# Tuning a minibinder against Schistosoma replication termination factor 2

The target is replication termination factor 2 from Schistosoma, possibly just one domain of it. The site is a mostly helical stretch at the C-terminal end of this chain.

Target sequence: MGGDGGSIPRRDDLVKPKKKQEVAEREAANMALWKHCALTQDPLRQPVVSCLLGRLYNKESVINKLLSKSNGDGFSDHIKKLRDVKELRLSSTSSDNQEPQVFYCPVTGLEMSGIYPFVYLWSCGCVFSRKALTEVSSNLCMLCGTSFSSDDIILINPQTKDEIEVAKTRLIKFQTASKGERVWCVLLILT

Starting binder, a helical protein of 83 residues: SEMERGGRSMKILAKRMSAKEFMKVARLVMKYLRKRAKGDKKLKRRVRRFYRMMYRLVEKNFSKKDQKKFKKIYDKAMKDLNQ

This is the structural model for those sequences.
């Protein structure tokens, strides 16, 4: 009895439903956005920065981009100076030695993993779940006390069409003090 | 194409900005595209088409008062482009 003759799993066992496979791939891609630098795909490690589009970067990756003066990628052309990103004041349960780091909202305890919406304040860089802001009607940051307006609330890794359009609109408004070439460049950013 | 992507972005902005904010963006963009199209007949045709699309966005999304303000901006921009 030499083995089972190279038994091949039945067709039903090999073929996952298309819809279920697509959902799993989308969820994995979304979770990767919360664990990796958007410029280099390296694991996120502090110091972490974010742009007005709500993408997450390692600060060093942004510095290296700026030093290289590489442009025209259609993805990160809105980042020309360090003031185009904000350093995030992240809360972590692990030390800087331990990777991967796990970040969370210090107000709600929710993990920053892509399951729950997270925001940061452009004014101060403090990060929380969006739930933390909706439960407290205040114009002062719950962590540092810096005042902020609704325009300072930046959604991290926006996913829906509406969320992406709001972020892009905010980015373009930010650029109107700039030259028209810069504004045009930002209008073309792929989102 | 580049003009199609820019047009989609301007359509988004027309729905999400005030008329004042939109006209500020439009002025900057029209000035840049005119300068870029200088000496390039093919690009000038595309830029004229883009200007007309922006005018239609203003007609669709903003008040008659704002349409009148934009018409002045648009007419000057089109004149300058056609020089």
């Amino acid at each position: 009895m030499g083995g089972d003759g190279g038994s091949i799993p039945r067709r039903d066992d090999l073929v996952k439903p298309k819809k279920k496979q697509e959902v799993a791939e989308r969820e994995a891609a979304n979770m990767a956005l919360w664990k990796h630098c958007a410029l280099t795909q390296d694991p996120l490690r502090q110091p972490v920065v974010s742009c007005l589009l709500g993408r997450l970067y390692n600060k060093e990756s942004v510095i290296n981009k700026l030093l290289s003066k590489s442009n025209g990628d259609g993805f990160s052309d809105h980042i020309k100076k360090l003031r185009d990103v904000k350093e995030l004041r992240l809360s972590s349960t692990s030390s800087d030695n331990q990777e991967p780091q796990v970040f969370y909202c210090p107000v709600t305890g929710l993990e920053m993993s892509g399951i729950y919406p997270f925001v940061y304040l452009w004014s101060c860089g403090c990060v929380f779940s969006r739930k933390a802001l909706t439960e407290v009607s205040s114009n002062l940051c719950m962590l540092c006390g810096t005042s902020f307006s609704s325009d300072d609330i930046i959604l991290i890794n926006p996913q829906t069409k509406d969320e992406i359009e709001v972020a892009k609109t905010r980015l373009i408004k930010f650029q109107t003090a700039s030259k028209g070439e810069r504004v045009w460049c930002v209008l073309l950013i792929l989102t | 194409s580049e003009m199609e992507r820019g047009g989609r972005s301007m359509k988004i902005l027309a729905k999400r900005m005030s008329a004042k904010e939109f006209m500020k963006v439009a002025r900057l963009v029209m000035k840049y595209l005119r300068k870029r199209a200088k000496g390039d007949k093919k690009l000038k045709r595309r830029v004229r088409r883009f200007y007309r699309m922006m005018y239609r966005l203003v007609e669709k999304n903003f008040s008659k008062k704002d349409q009148k303000k934009f018409k002045k901006i648009y007419d000057k921009a089109m004149k300058d482009l056609n020089q």

Every verdict on binding here comes from scoring the interface of a predicted structure, so neither structures nor outcomes are measured.

In the starting model, binder helices 1 and 2 lie along the site, from the acidic D162 and E165, past I172 and K173, to the hydrophobic W184, L187 and L188. Residues numbered above 83 always belong to the target, and the lower numbers cited are the binder's. Each mutant is compared with the parent sequence, meaning the best design up to that point.

## 1. M3F

With M3F in helix 1, predicted binding is essentially unchanged. Phenylalanine rests against target W184 as methionine does, while nearby R5 loses its contacts with target L188. The aromatic ring brings no net benefit, and M3 stays.

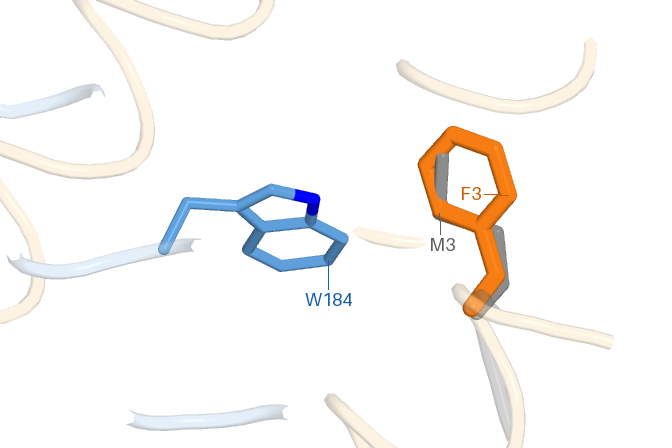
M3F beside target W184, with the old side chain in gray, the new one in orange and the target in blue. Only one of the repeated predictions is pictured each time, with dashes for its possible hydrogen bonds; a bond that most other predictions lack is treated as absent in the text.

## 2. F62Y

The loop replacement F62Y scores about level with the parent sequence and is not kept. Neither ring makes steady contact with the target, so the added hydroxyl has no evident partner there.

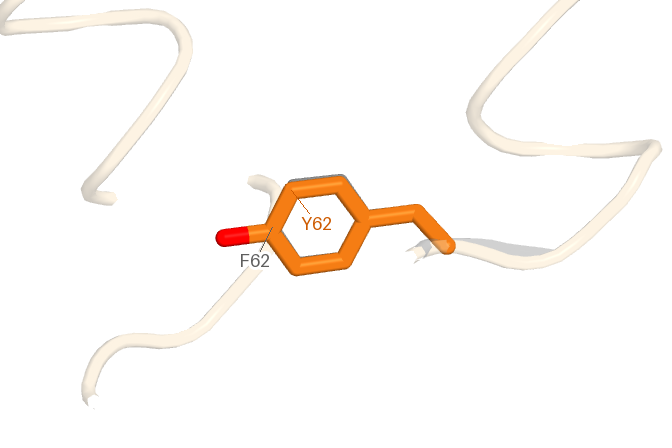
F62Y, with no target residue near enough to be drawn.

## 3. I12T, R16F and E21W

Combining I12T, R16F and E21W ranks far worse. In helix 1, T12 only grazes target E165, where isoleucine sat snugly, and F16 touches E165 without arginine's salt bridges to D162 and E165. In helix 2, W21 lies against target K173 and T176 but gives up the salt bridge to K173.

The binder shifts, and M3 and R5 lose their hold on W184 and L188. Lost charge pairing is a plausible cause, though no single replacement can be blamed.

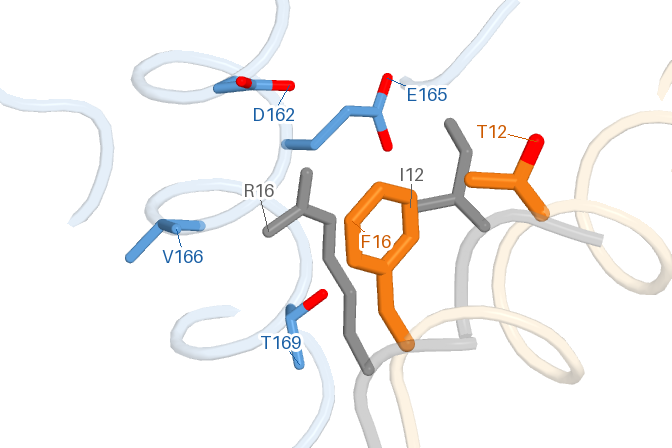
R16F and I12T near target D162, E165, V166 and T169.

## 4. E2A, M3Q and L33F

Predicted binding is greatly reduced with E2A, M3Q and L33F, and the binder cannot be placed reliably. All three original residues touch target W184, with E2 also hydrogen bonding to it and contacting L188. Remodelling so much of the tryptophan's surroundings may spoil its fit, but the individual effects cannot be separated.

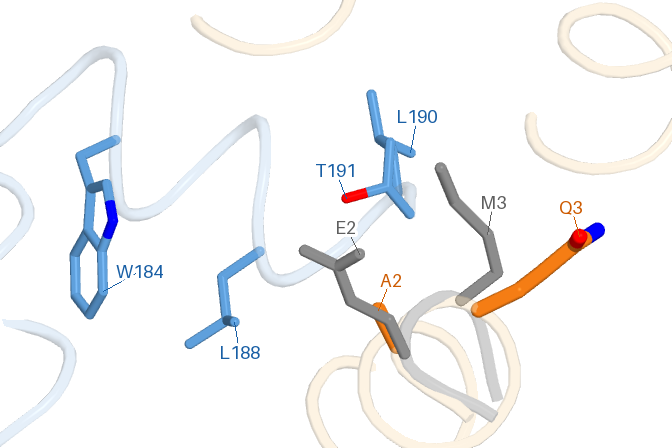
E2A and M3Q with target W184, L188, L190 and T191.

## 5. S9M

S9M, in helix 1, improves predicted binding. Serine hydrogen bonds to target K168 and to the backbone of L187, a residue it also leans on. Methionine gives up those bonds and nestles against both residues. Elsewhere, R5 gains a hydrogen bond and close contact with target T191, and R16 reaches V166.

A long, flexible nonpolar side chain probably suits the leucine and the hydrocarbon stem of the lysine. This mutant becomes the parent sequence.

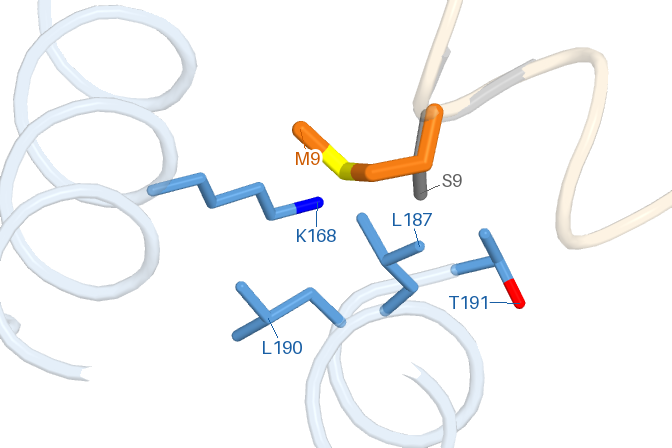
S9M among target K168, L187, L190 and T191.

## 6. L28P

L28P scores far below the new parent sequence. Leucine sits against target T176, whereas the proline mutant has no dependable docking position. Proline lacks the backbone NH that a helix uses for hydrogen bonding, so it likely distorts helix 2 as well as removing leucine's contact.

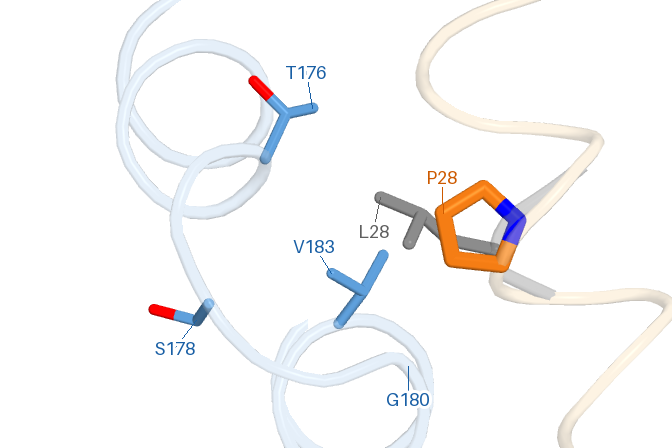
L28P laid onto the parent's pose, near target T176, S178, G180 and V183.

## 7. G6A, R16E and Y32Q

The set G6A, R16E and Y32Q is computed to be strongly unfavorable, and no trustworthy complex emerges. In the parent sequence, G6 just brushes target W184 and L188, R16 pairs with D162 and E165, and Y32 covers G180, E181 and W184. Glutamate at 16 would face like charges, and glutamine at 32 removes an aromatic surface. Either could hurt, and a cost from G6A cannot be excluded.

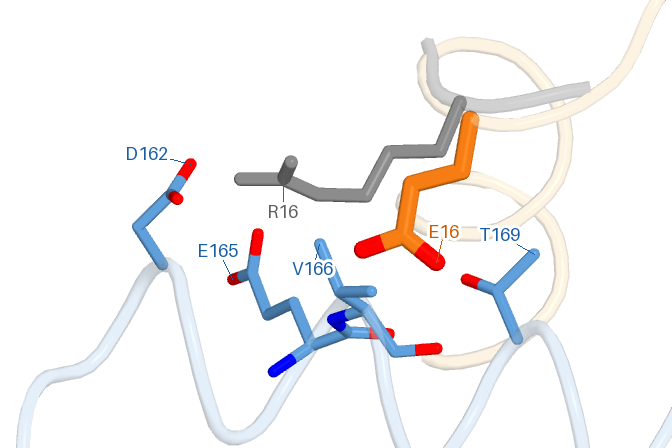
R16E superimposed on the parent's pose, with target D162, E165, V166 and T169.

## 8. K24L

With K24L in helix 2, the design ranks much worse. Lysine lies against target T176, but leucine meets R182 in a shifted pose. E2 leaves W184 and L188 for L190, M9 picks up I172, and binder R8 comes close to the similarly charged target K161. The penalty may reflect this wider rearrangement, although the contacts don't show why leucine triggers it.

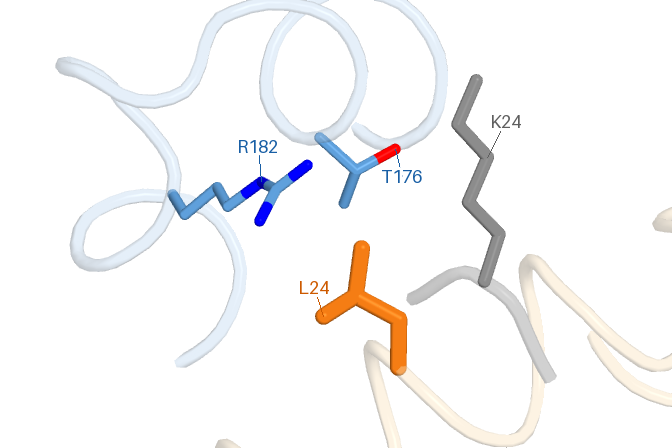
K24L with target T176 and R182.

## 9. M9A, N61K and Q67R

Together, M9A, N61K and Q67R sharply reduce predicted binding. Alanine retains target L187 and touches L190 but no longer reaches K168. L13 also gains L190, while R16 loses its close packing against E165.

Positions 61 and 67, in helices 3 and 4, have no persistent target contact before or after. That makes the shortened side chain at 9 the natural suspect, but the added positive charge could also matter.

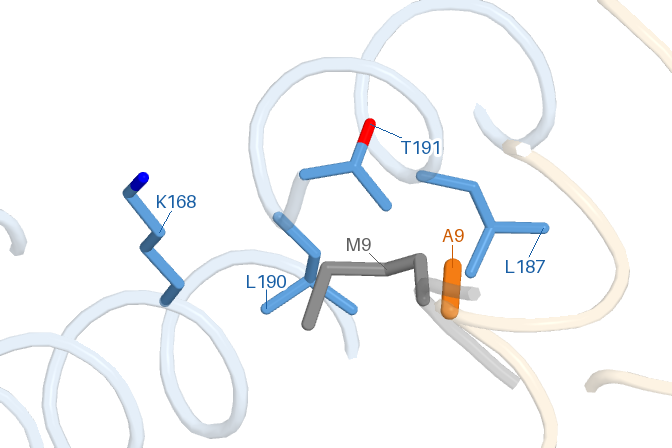
M9A next to target K168, L187, L190 and T191.

## 10. L33T

On its own, L33T scores far below the parent sequence. Leucine in helix 2 contacts target W184, whereas threonine has no lasting partner and the binder adopts a different pose. Being shorter, more polar and less suited to a helix, threonine is probably a poor support for the indole ring.

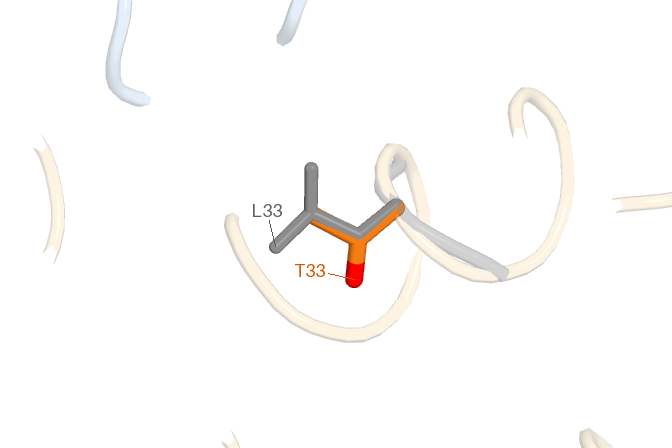
L33T with the old binder laid onto the new pose and no target residue close enough to draw.

## 11. R16H, L28P and L33T

The mutant carrying R16H, L28P and L33T ranks far worse. Its placement is too uncertain to show what becomes of the original contacts with the acidic patch, T176 and W184. L28P and L33T are each very costly alone and could account for the result, so it says little about histidine at 16.

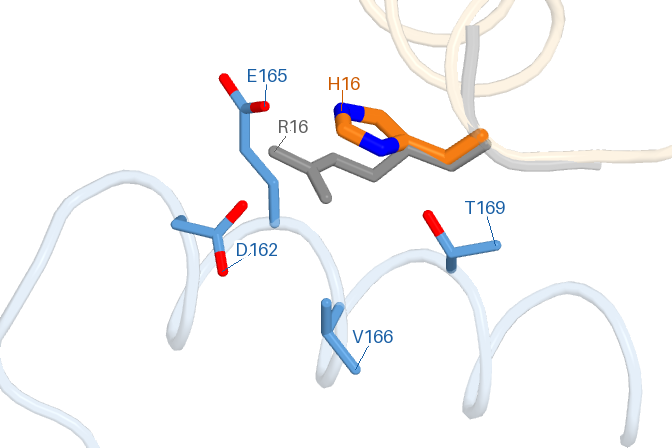
R16H overlaid on the parent's pose beside target D162, E165, V166 and T169.

## 12. Y32Q

Y32Q by itself is computed to be highly unfavorable. Tyrosine spreads over target G180, E181 and W184. Glutamine hydrogen bonds to the backbone of those residues and still touches W184, and V25 gains contact with T176. The new bonds apparently cannot substitute for a broad aromatic face, perhaps because polar groups must shed water to form them.

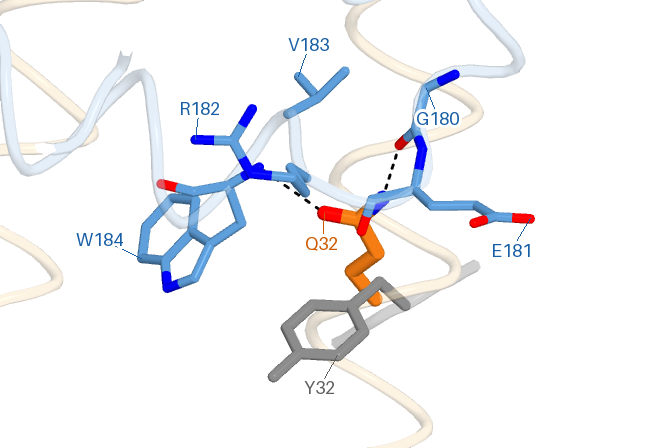
Y32Q alongside target G180, E181, R182, V183 and W184.

## 13. R16Y, M17D and E21D

With R16Y, M17D and E21D, predicted binding drops steeply, and the model finds no convincing arrangement. Tyrosine cannot reproduce R16's salt bridges, and aspartate at 21 shortens the partner of target K173. M17, in the loop between helices 1 and 2, normally lies across target T169, I172 and K173. A carboxylate against that isoleucine looks costly, though this mutant doesn't isolate it.

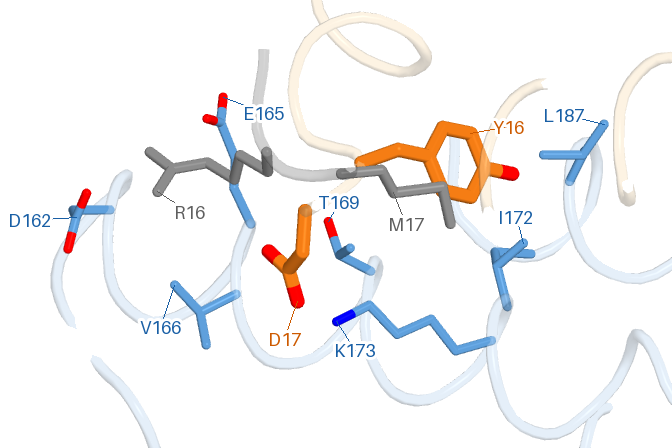
R16Y and M17D placed on the parent's pose, with target residues including D162, E165, T169, I172 and K173.

## 14. M9E

M9E ranks much worse than the parent sequence. Methionine's contacts with target K168 and L187 give way to a complex that cannot be modelled with confidence. Glutamate could in principle pair with the lysine, but the result suggests that a negative charge is poorly tolerated beside L187.

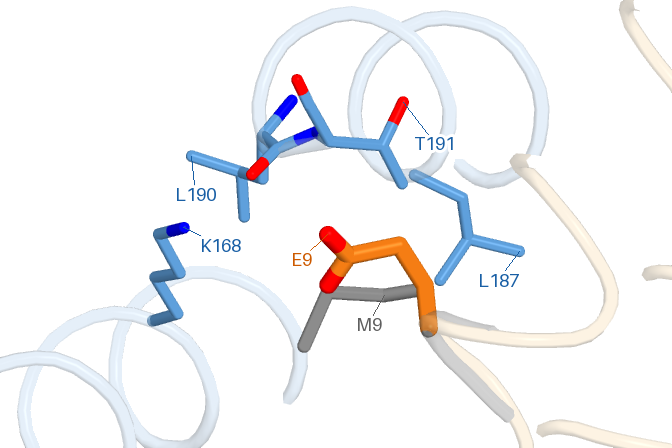
M9E mapped onto the parent's pose, near target K168, L187, L190 and T191.

## 15. E21D

E21D alone leaves predicted binding about the same. Like glutamate, aspartate touches target K173 and forms a salt bridge with it, so either length seems adequate. This points toward R16Y or M17D as the trouble in mutant 13. The parent sequence stays as it is.

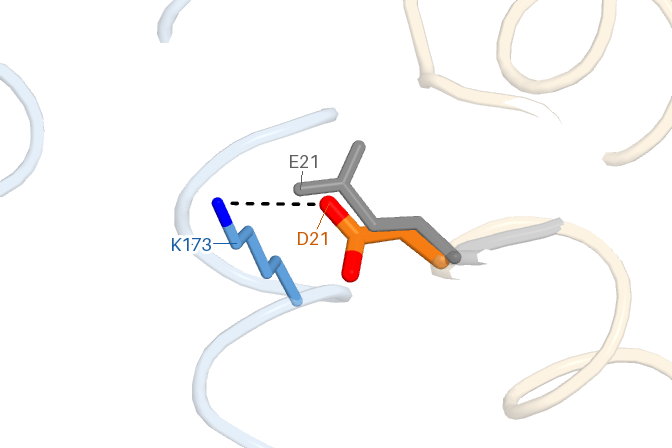
E21D facing target K173.

## 16. R16H, E21D and V47T

The combination of R16H, E21D and V47T scores above the parent sequence. Histidine loses arginine's salt bridges to target D162 and E165, but hydrogen bonds to E165 and remains against E165, V166 and T169. Binder K15 now forms a salt bridge with E165, and M9 gains L190 and T191. D21 keeps the pairing with K173, while position 47 in helix 3 has no stable target contact in either form.

K15 may compensate for the departed arginine. E21D is neutral alone, but the credit cannot be assigned between R16H, V47T and their combination with it. All three are carried forward.

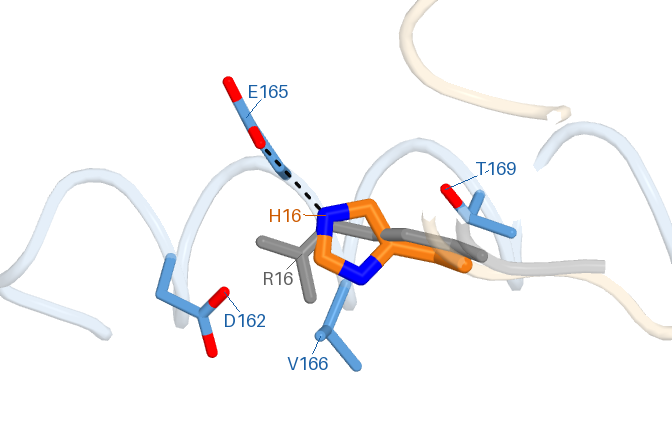
R16H against target D162, E165, V166 and T169.

## 17. E2F, L33F and F50D

Adding E2F, L33F and F50D is computed to be very unfavorable, leaving the binder without a well-defined position. Each original residue contacts target W184. F2 cannot make glutamate's hydrogen bond, F33 adds bulk, and D50 puts a charge where helix 3 supplied a nonpolar ring. As in mutant 4, which shares L33F, disruption around the tryptophan is the likely explanation.

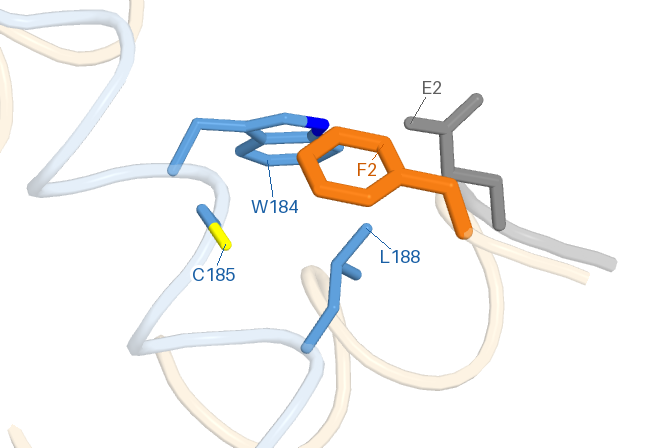
E2F laid over the parent's pose, with target W184, C185 and L188.

## 18. V25R

V25R greatly reduces predicted binding. Valine in helix 2 fits against target I172, and the arginine mutant yields no reliable bound model. A long, charged side chain probably cannot be accommodated in the nonpolar cluster that V25 forms there with L13 and M17.

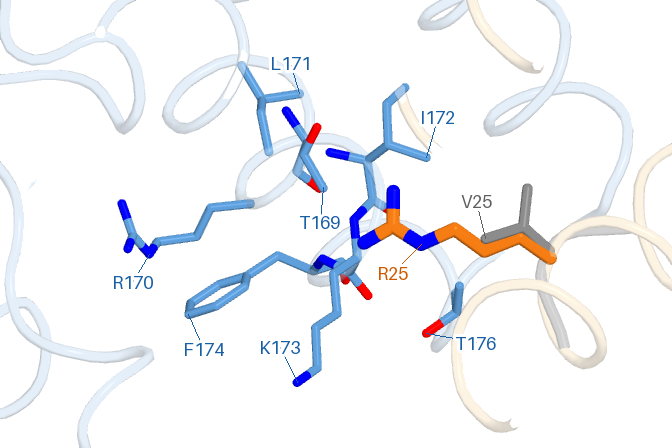
V25R set onto the parent's pose, with target residues including T169, I172, K173 and T176.

## What this target wants from a binder

The best design overall is mutant 16, which carries S9M, R16H, E21D and V47T. It ranks far better than the start, and its interface is predicted with confidence.

Final sequence: SEMERGGRMMKILAKHMSAKDFMKVARLVMKYLRKRAKGDKKLKRRTRRFYRMMYRLVEKNFSKKDQKKFKKIYDKAMKDLNQ

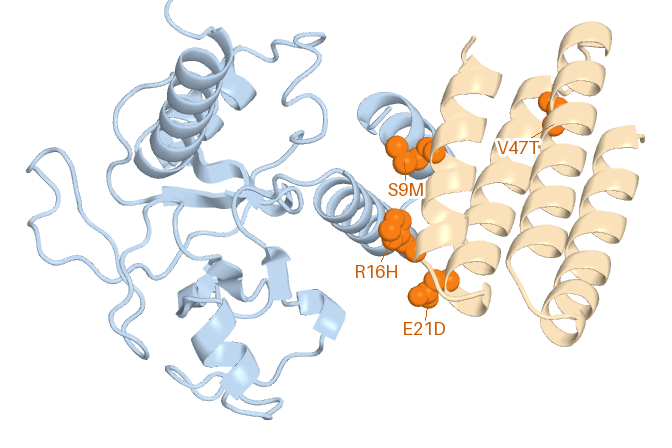
The final complex, with the target in pale blue, the binder in pale orange and side chains that differ from the start as orange spheres.

The predictions favor a largely hydrophobic cradle for target W184, built from binder M3, V29, Y32, L33 and F50, with a hydrogen bond from E2. Position 3 accepts phenylalanine, but tyrosine at 32 and leucine at 33 do much better than the polar replacements tried. Beside target L187, methionine is the best residue tried at 9, with M10 alongside and R5 reaching L188 and T191.

In the middle of the site, the models favor nonpolar L13, M17 and V25 around target I172, K24 and L28 against T176, and either acidic residue at 21 for K173. At the acidic end, the best arrangement offers target E165 a hydrogen bond from H16 and a positive charge from K15, although histidine is never tested alone.

The predictions argue against proline at 28, leucine at 24, arginine at 25, glutamate at 9 and smaller polar residues at 32 or 33. Less specifically, they also disfavor combinations that remodel the W184 cradle or strip the charged partners from both E165 and K173.